# Substitutions in a minibinder against a DUF4265 domain-containing protein

The target was a DUF4265 domain-containing protein from Bacteroidota.

Target sequence: MDKSIKVLFVQQVDDHFVTEGLWCTEEGEYYIVDNIPFIANRIALGDTIKVELDTEDNAYYFDDFVAVSGNSTIRVFPFNDSIIEEIRKQLLHLGCESEVFLERKIIAVNVPVDVNYKPVKEYLDNGEETGNWTYEESCLMHSV

Starting binder sequence: RPLNMEGEDILIVFPGDMSVRDFLLSLFQARKEQARREGYADATADAEARARGGYRNPREIRRRAREAIASGEYPVVRLSVDER

Backbone model:
Amino acid sequence: MDKSIKVLFVQQVDDHFVTEGLWCTEEGEYYIVDNIPFIANRIALGDTIKVELDTEDNAYYFDDFVAVSGNSTIRVFPFNDSIIEEIRKQLLHLGCESEVFLERKIIAVNVPVDVNYKPVKEYLDNGEETGNWTYEESCLMHSV
Amino acid sequence: RPLNMEGEDILIVFPGDMSVRDFLLSLFQARKEQARREGYADATADAEARARGGYRNPREIRRRAREAIASGEYPVVRLSVDER
Repeated sequence: MDKSIKVLFVQQVDDHFVTEGLWCTEEGEYYIVDNIPFIANRIALGDTIKVELDTEDNAYYFDDFVAVSGNSTIRVFPFNDSIIEEIRKQLLHLGCESEVFLERKIIAVNVPVDVNYKPVKEYLDNGEETGNWTYEESCLMHSV
Repeated sequence: RPLNMEGEDILIVFPGDMSVRDFLLSLFQARKEQARREGYADATADAEARARGGYRNPREIRRRAREAIASGEYPVVRLSVDER
């Protein structure tokens, strides 16, 4: 039986707060991140974390990192949704998996540790330069 | 209002003078600028883990988020992602 829980990652930026719930799979006393984050920063698919149950609301919260996966997290923000599937297909060709938050036009991208990031970055830079999207390197574990 | 998201995937507490869209774009632009200034692209796995230090006080950040929600002074937006 899979032991997956939704873990809340609460982050502050200036006077703003963002909470994102990510599915994580139990691994002994720790948990493995099993979503590609859309909003949460510096988190990657496959990271190993500690989790705390908060009795105030009986929800599971991120507590600390135990080990990093070596994967990178990129977010792509296309300026129209007609190109989303083309972007996902090309990134998959380059070895990257992705999730889509269509309502907000966010493509969350996982770059596996063994993928050569240079061609991925070149693709992303080209689309940004030609005005098709902007992107961010939310968690960059790869050399460039 | 609790941080627990029964069925939602994202909760945002932000200043009430901008749309959710404008907030997200500004957040990502700010993170992009910070990463460029810090030389993120050359980080090793160990260096990146240390640079993640912005997560070092999760209980305190959680407490502050709850205080912001309880104050009633900030819009609270709850979003659901299909497929989650």

All structures and binding effects described here were computed and would need confirmation by experiment.

## R31Y

The candidate with R31Y, in the binder's first helix, was predicted to be a hit comparable to the starting design, which remained the running best. Both side chains hydrogen-bonded to the backbone of target I39 and touched target N41. Tyrosine also reached target V13 and removed a positive charge near target R75, without evident benefit.

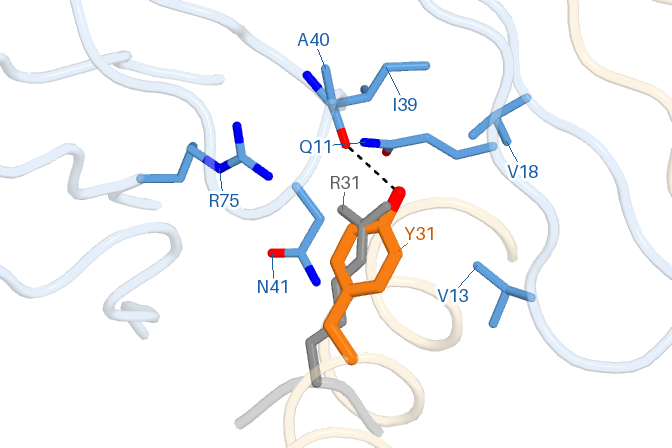
R31Y, with the old side chain in gray, the new one in orange and target residues, including V13, I39, N41 and R75, in blue. The close-ups each come from a single predicted structure, whose polar contacts are dashed; a bond that most other predictions lack is treated as absent in the text.

## R62K

R62K, in the fourth helix, was computed to be binding-neutral and was not kept. Arginine formed salt bridges with target E52 and D54 and lay against target Y61. Lysine retained the D54 bridge and the Y61 contact, suggesting that the E52 bridge was dispensable.

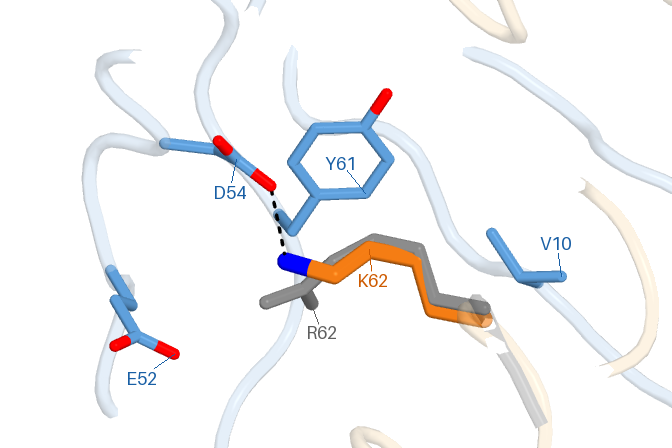
R62K beside target V10, E52, D54 and Y61.

## A47P

The predicted binding outlook for A47P, in the third helix, was positive, and this candidate became the running best. Alanine had no consistent target contact, whereas proline rested against target F65 and V66. Nearby, the backbone of binder A43 gained a hydrogen bond to target R42, and binder T44 engaged target C139 and L140. The rigid, nonpolar ring may have both covered a hydrophobic patch and settled this segment against the target.

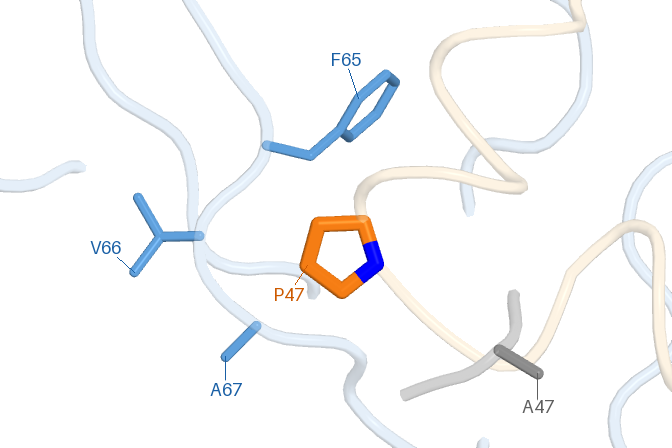
A47P near target F65, V66 and A67, with the old binder superimposed on the new pose.

## R84K

With R84K at its C-terminus, the binder was modelled as a weaker hit than the running best. Arginine formed salt bridges with target E20 and E99, hydrogen-bonded to the backbone of target G21 and I36, and touched target N35 and F38. Lysine held none of these contacts. Positive charge alone therefore seemed insufficient, probably because a guanidinium group can donate hydrogen bonds in more directions.

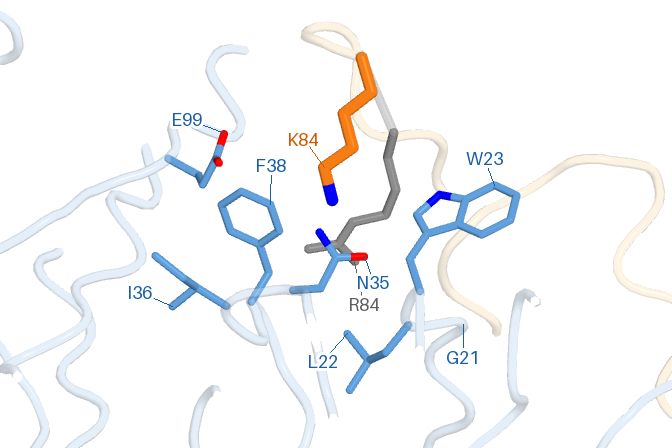
R84K with target G21, N35, I36, F38 and E99.

## A68L

A68L, in the fourth helix, was predicted to be neutral for binding and was set aside. Leucine contacted target F17 as alanine had, while binder V13 lost its packing against that ring. The extra bulk may simply have traded one contact for another.

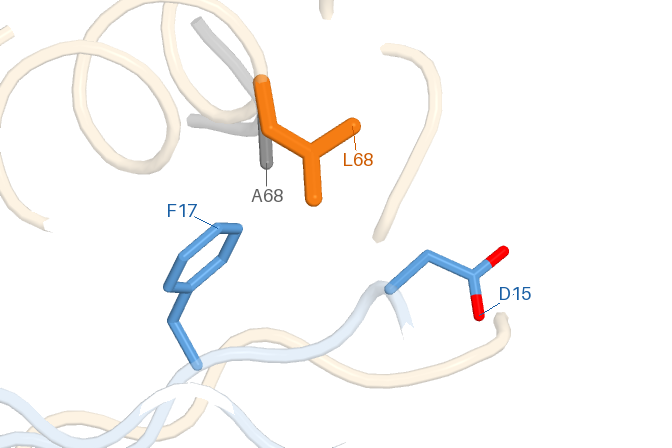
A68L beside target D15 and F17.

## M5Y

For M5Y, in the N-terminal loop, the computed binding outlook was neutral, and the running best stood. Methionine touched target T19, but tyrosine found no stable partner. The methionine contact thus appeared to contribute little.

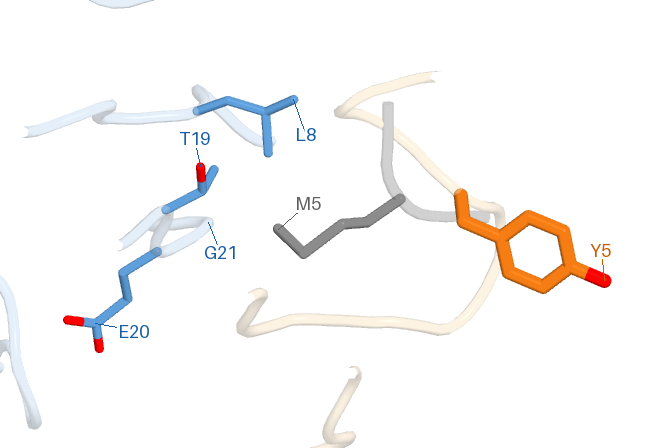
M5Y near target L8, T19, E20 and G21.

## R31Y in the A47P background

The candidate adding R31Y to A47P was predicted to be a stronger hit and became the running best. In this background, R31 hydrogen-bonded to target Q11 and the I39 backbone and touched target N41. Tyrosine preserved these interactions, laid its ring against Q11 and removed the like charge near target R75. Binder F28 also gained contact with target I39.

The same substitution had been neutral before, so charge removal alone was an unlikely explanation. A47P may have shifted the interface enough for the ring to fit against Q11.

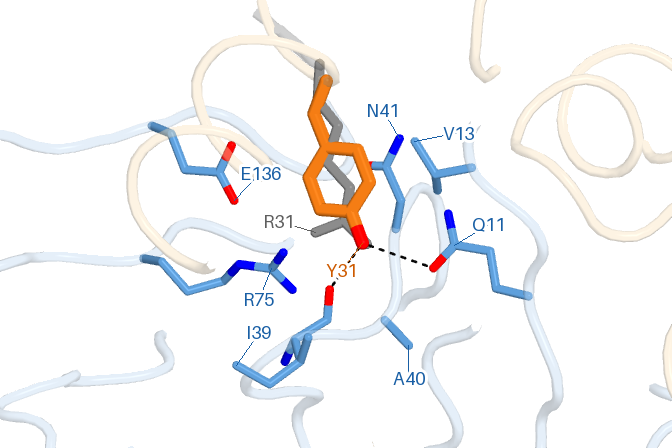
R31Y in the A47P background, with target Q11, I39, N41 and R75.

## L3I

L3I, in the N-terminal loop, was expected to leave binding unchanged and was not adopted. Isoleucine kept leucine's contact with target Y61 and also reached target V10 and T19, while binder M5 lost contact with target E20. Additional packing at this end of the chain brought no apparent advantage.

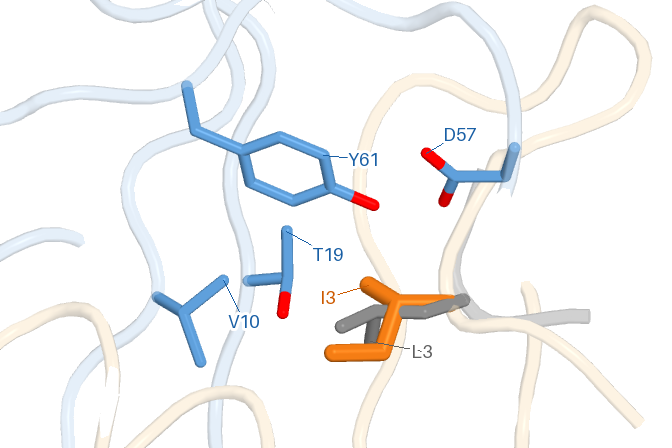
L3I beside target V10, T19, D57 and Y61.

## G54S

The modelled binding outlook for G54S, in the loop after the third helix, was negative. Glycine formed a backbone-to-backbone hydrogen bond with target Q12; serine lost it and only grazed target Q11, N41 and R42. Binder A43 and A49 also lost their backbone bonds to R42. The loop may have needed a conformation or close approach available only without a side chain.

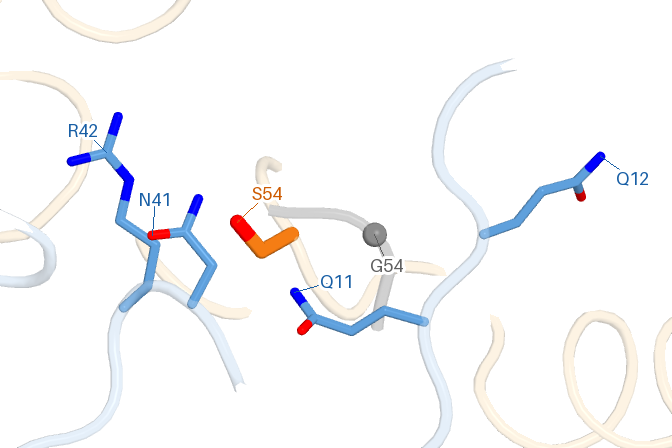
G54S among target Q11, Q12, N41 and R42.

## P15M

The binder carrying P15M, in the loop after the first strand, was computed to be a weaker hit than the running best. Proline lay against target H16. Methionine instead touched target D15 and made a backbone hydrogen bond to H16, while binder L24 lost contact with target I39. Removing proline's constraint may have loosened the segment leading into the first helix.

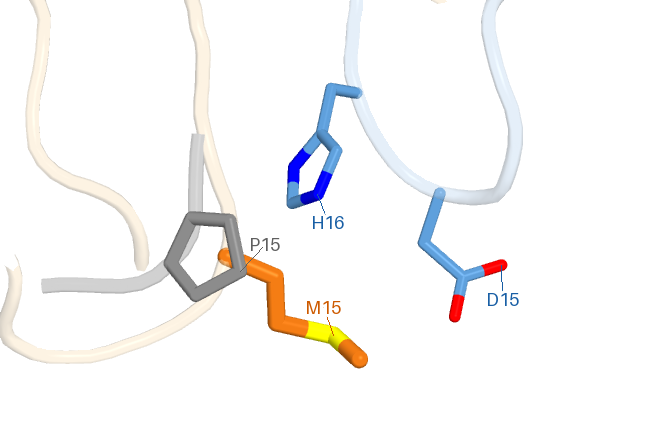
P15M beside target D15 and H16.

## M5T

M5T was predicted to be binding-neutral and was not carried forward. Methionine's contacts with target T19 and E20 disappeared, and threonine made no lasting replacement. As with M5Y, the result suggested that this loop position bore little of the interface.

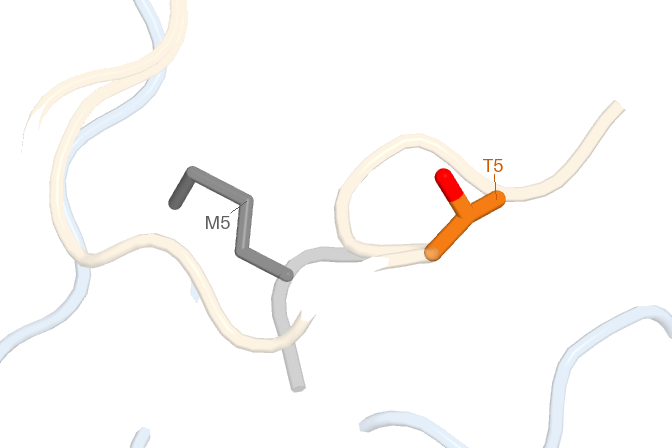
M5T, with the old binder superimposed on the new pose and no target residue near enough to draw.

## A65V

The binding outlook for A65V, in the fourth helix, was computed as neutral, so alanine stayed. Both residues contacted target F17, and the larger valine reached no new partner. As at position 68, a small side chain seemed sufficient beside this ring.

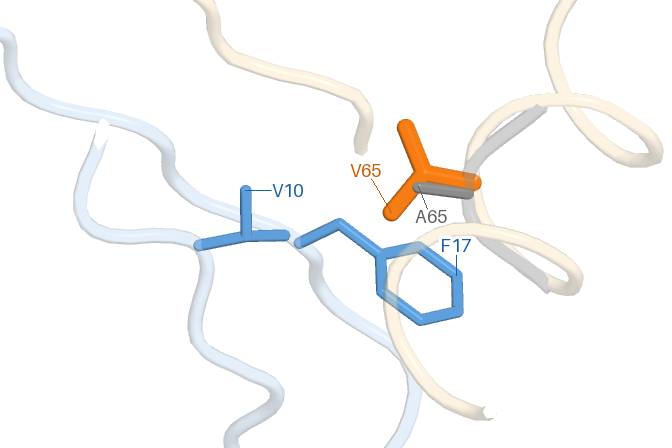
A65V beside target V10 and F17.

## Y31K

With Y31K, the candidate was predicted to be a far weaker hit than the running best. Lysine still touched target N41 and gained a salt bridge with target E136, but it lost tyrosine's interactions with target Q11 and the I39 backbone. It also returned a positive charge to the vicinity of target R75. The new bridge apparently could not offset these changes.

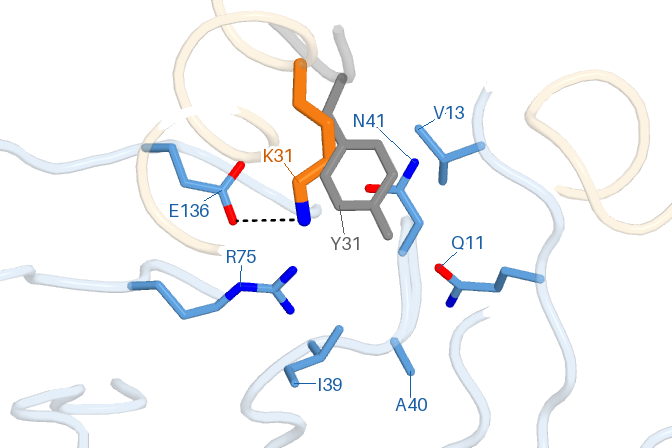
Y31K with target Q11, I39, N41, R75 and E136.

## R50M

R50M, in the third helix, was a large predicted loss for binding. Arginine formed a salt bridge with target D47, hydrogen-bonded to the backbone of target R42 and lay against target R42, F65 and V68. Methionine was left with only a hydrogen bond from its own backbone to R42, and binder A43 and T44 lost contacts with that residue. Arginine's charged tip probably anchored this segment in a way that a nonpolar chain could not.

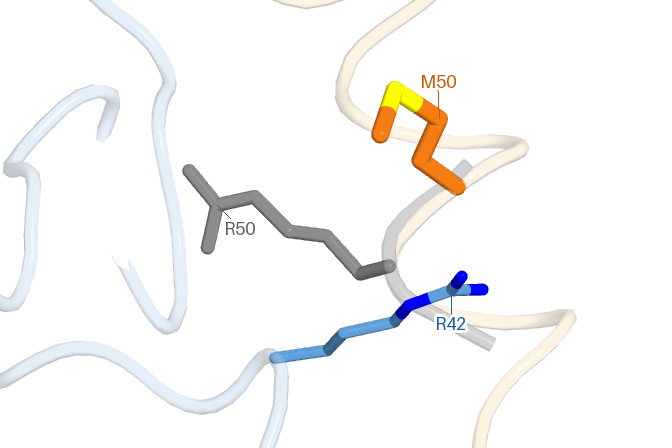
R50M near target R42, with the old binder superimposed on the new pose.

## F28L

For F28L, in the first helix, the predicted binding outlook was negative. Phenylalanine spanned target I39, F77, I106 and E136, whereas leucine reached only F77 and E136. Binder L24 also lost contact with I39. The smaller side chain probably underfilled this largely hydrophobic site.

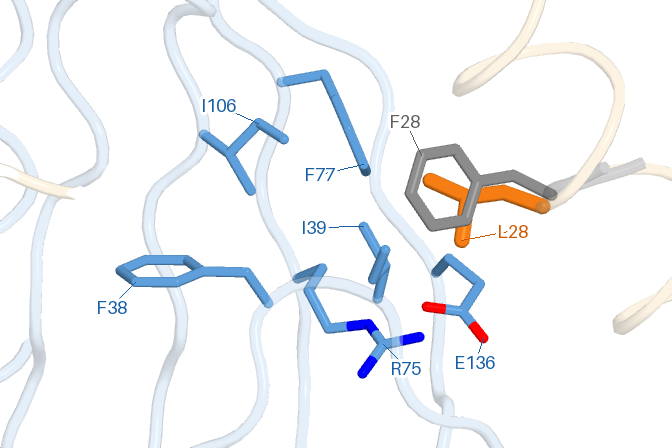
F28L among target I39, F77, I106 and E136.

## A49M

The candidate with A49M, in the third helix, was modelled as a weaker hit than the running best. Position 49 kept its backbone hydrogen bond to target R42, and the longer side chain added no contact. Elsewhere, packing of binder Y31 against target Q11 and of binder T44 against R42 was lost, while other contacts formed. The contacts did not clearly explain the decline.

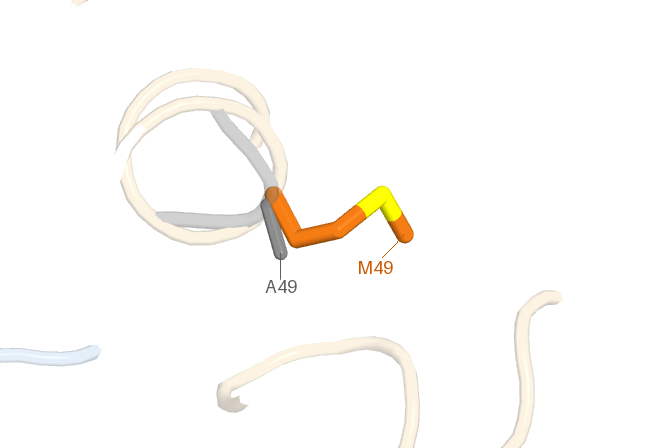
A49M, with no target residue near enough to draw.

## Y31T

Y31T was computed to be a large loss for binding. Threonine hydrogen-bonded to target N41 and touched target S138, but gave up the interactions with target Q11 and the I39 backbone. Its hydroxyl group, on a much shorter side chain, presumably could not reach tyrosine's partners.

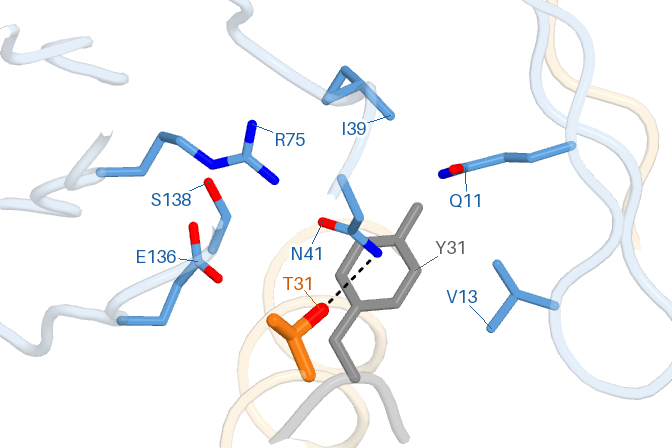
Y31T with target Q11, I39, N41 and S138.

## R21W

The expected binding outlook for R21W, in the first helix, was neutral, and it was not retained. Arginine only brushed target R104, while tryptophan lay against it. Binder V20 lost its own contact with R104, and binder F14 lost contact with target H16, which may have cancelled any benefit.

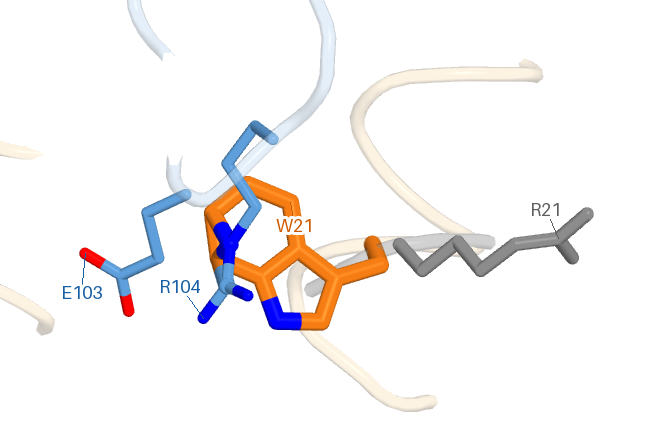
R21W beside target E103 and R104.

## Y31H

The binder with Y31H was predicted to be a weaker hit than the running best, although the decline was smaller than with lysine or threonine. Histidine kept the contact with target N41 but lost those with target Q11 and the I39 backbone. An aromatic ring may have preserved part of the fit, but tyrosine's length and hydroxyl group appeared necessary for the rest.

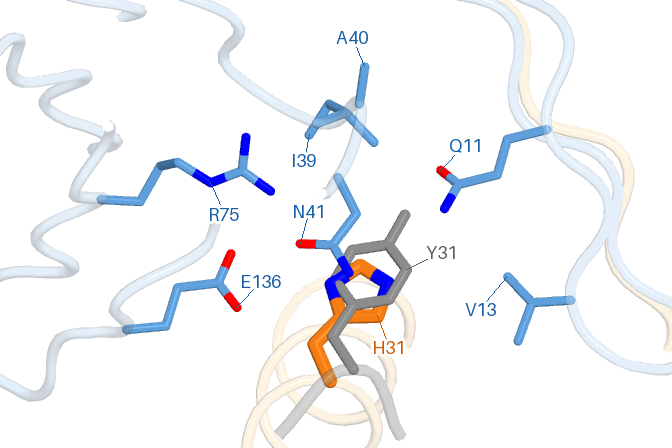
Y31H with target Q11, I39, N41 and R75.

## Final design

The overall best design carried A47P and R31Y and was predicted to bind far better than the starting binder, with a confidently modelled interface.

Final binder sequence: RPLNMEGEDILIVFPGDMSVRDFLLSLFQAYKEQARREGYADATADPEARARGGYRNPREIRRRAREAIASGEYPVVRLSVDER

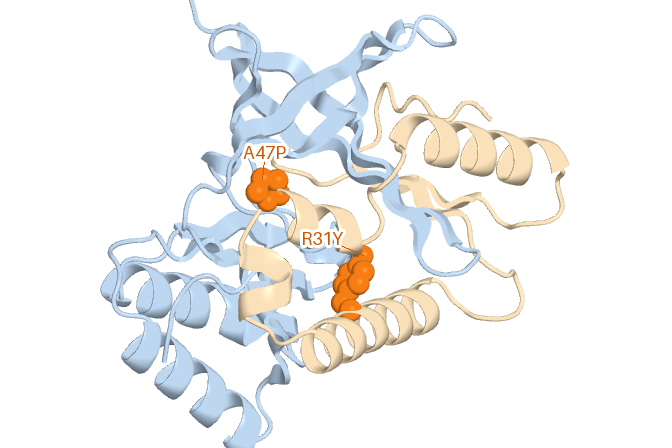
The final complex, with the target in pale blue, the binder in pale orange and the substituted P47 and Y31 side chains as orange spheres.

## What the predictions favored

The predictions favored tyrosine at binder position 31, spanning target Q11, N41 and the I39 backbone, but only once proline at position 47 lay against target F65 and V66. They also favored arginine at position 50, facing target D47 and R42, and at position 84, among target E20, E99 and nearby backbone groups. A large aromatic side chain at position 28 suited the hydrophobic site around target I39, F77 and I106. In the loops, glycine at 54 and proline at 15 were preferred beside target Q12 and H16.

Backbone pairing of binder D9, L11 and V13 with target G21, T19 and F17 was present in both the starting and final designs, as were the salt bridges from binder R59, R62 and R66 to the target's acidic stretch between E52 and D57. Of these positions, only 62 was varied, and it tolerated lysine. The substitutions tried at binder positions 3, 5, 21, 65 and 68 made little predicted difference.

The predictions argued against lysine, threonine or histidine at 31, a smaller side chain at 28, serine at 54, lysine at 84, and methionine at 15, 49 or 50. The largest predicted losses came at 31 and 50, where the preferred side chains combined packing with well-placed polar interactions.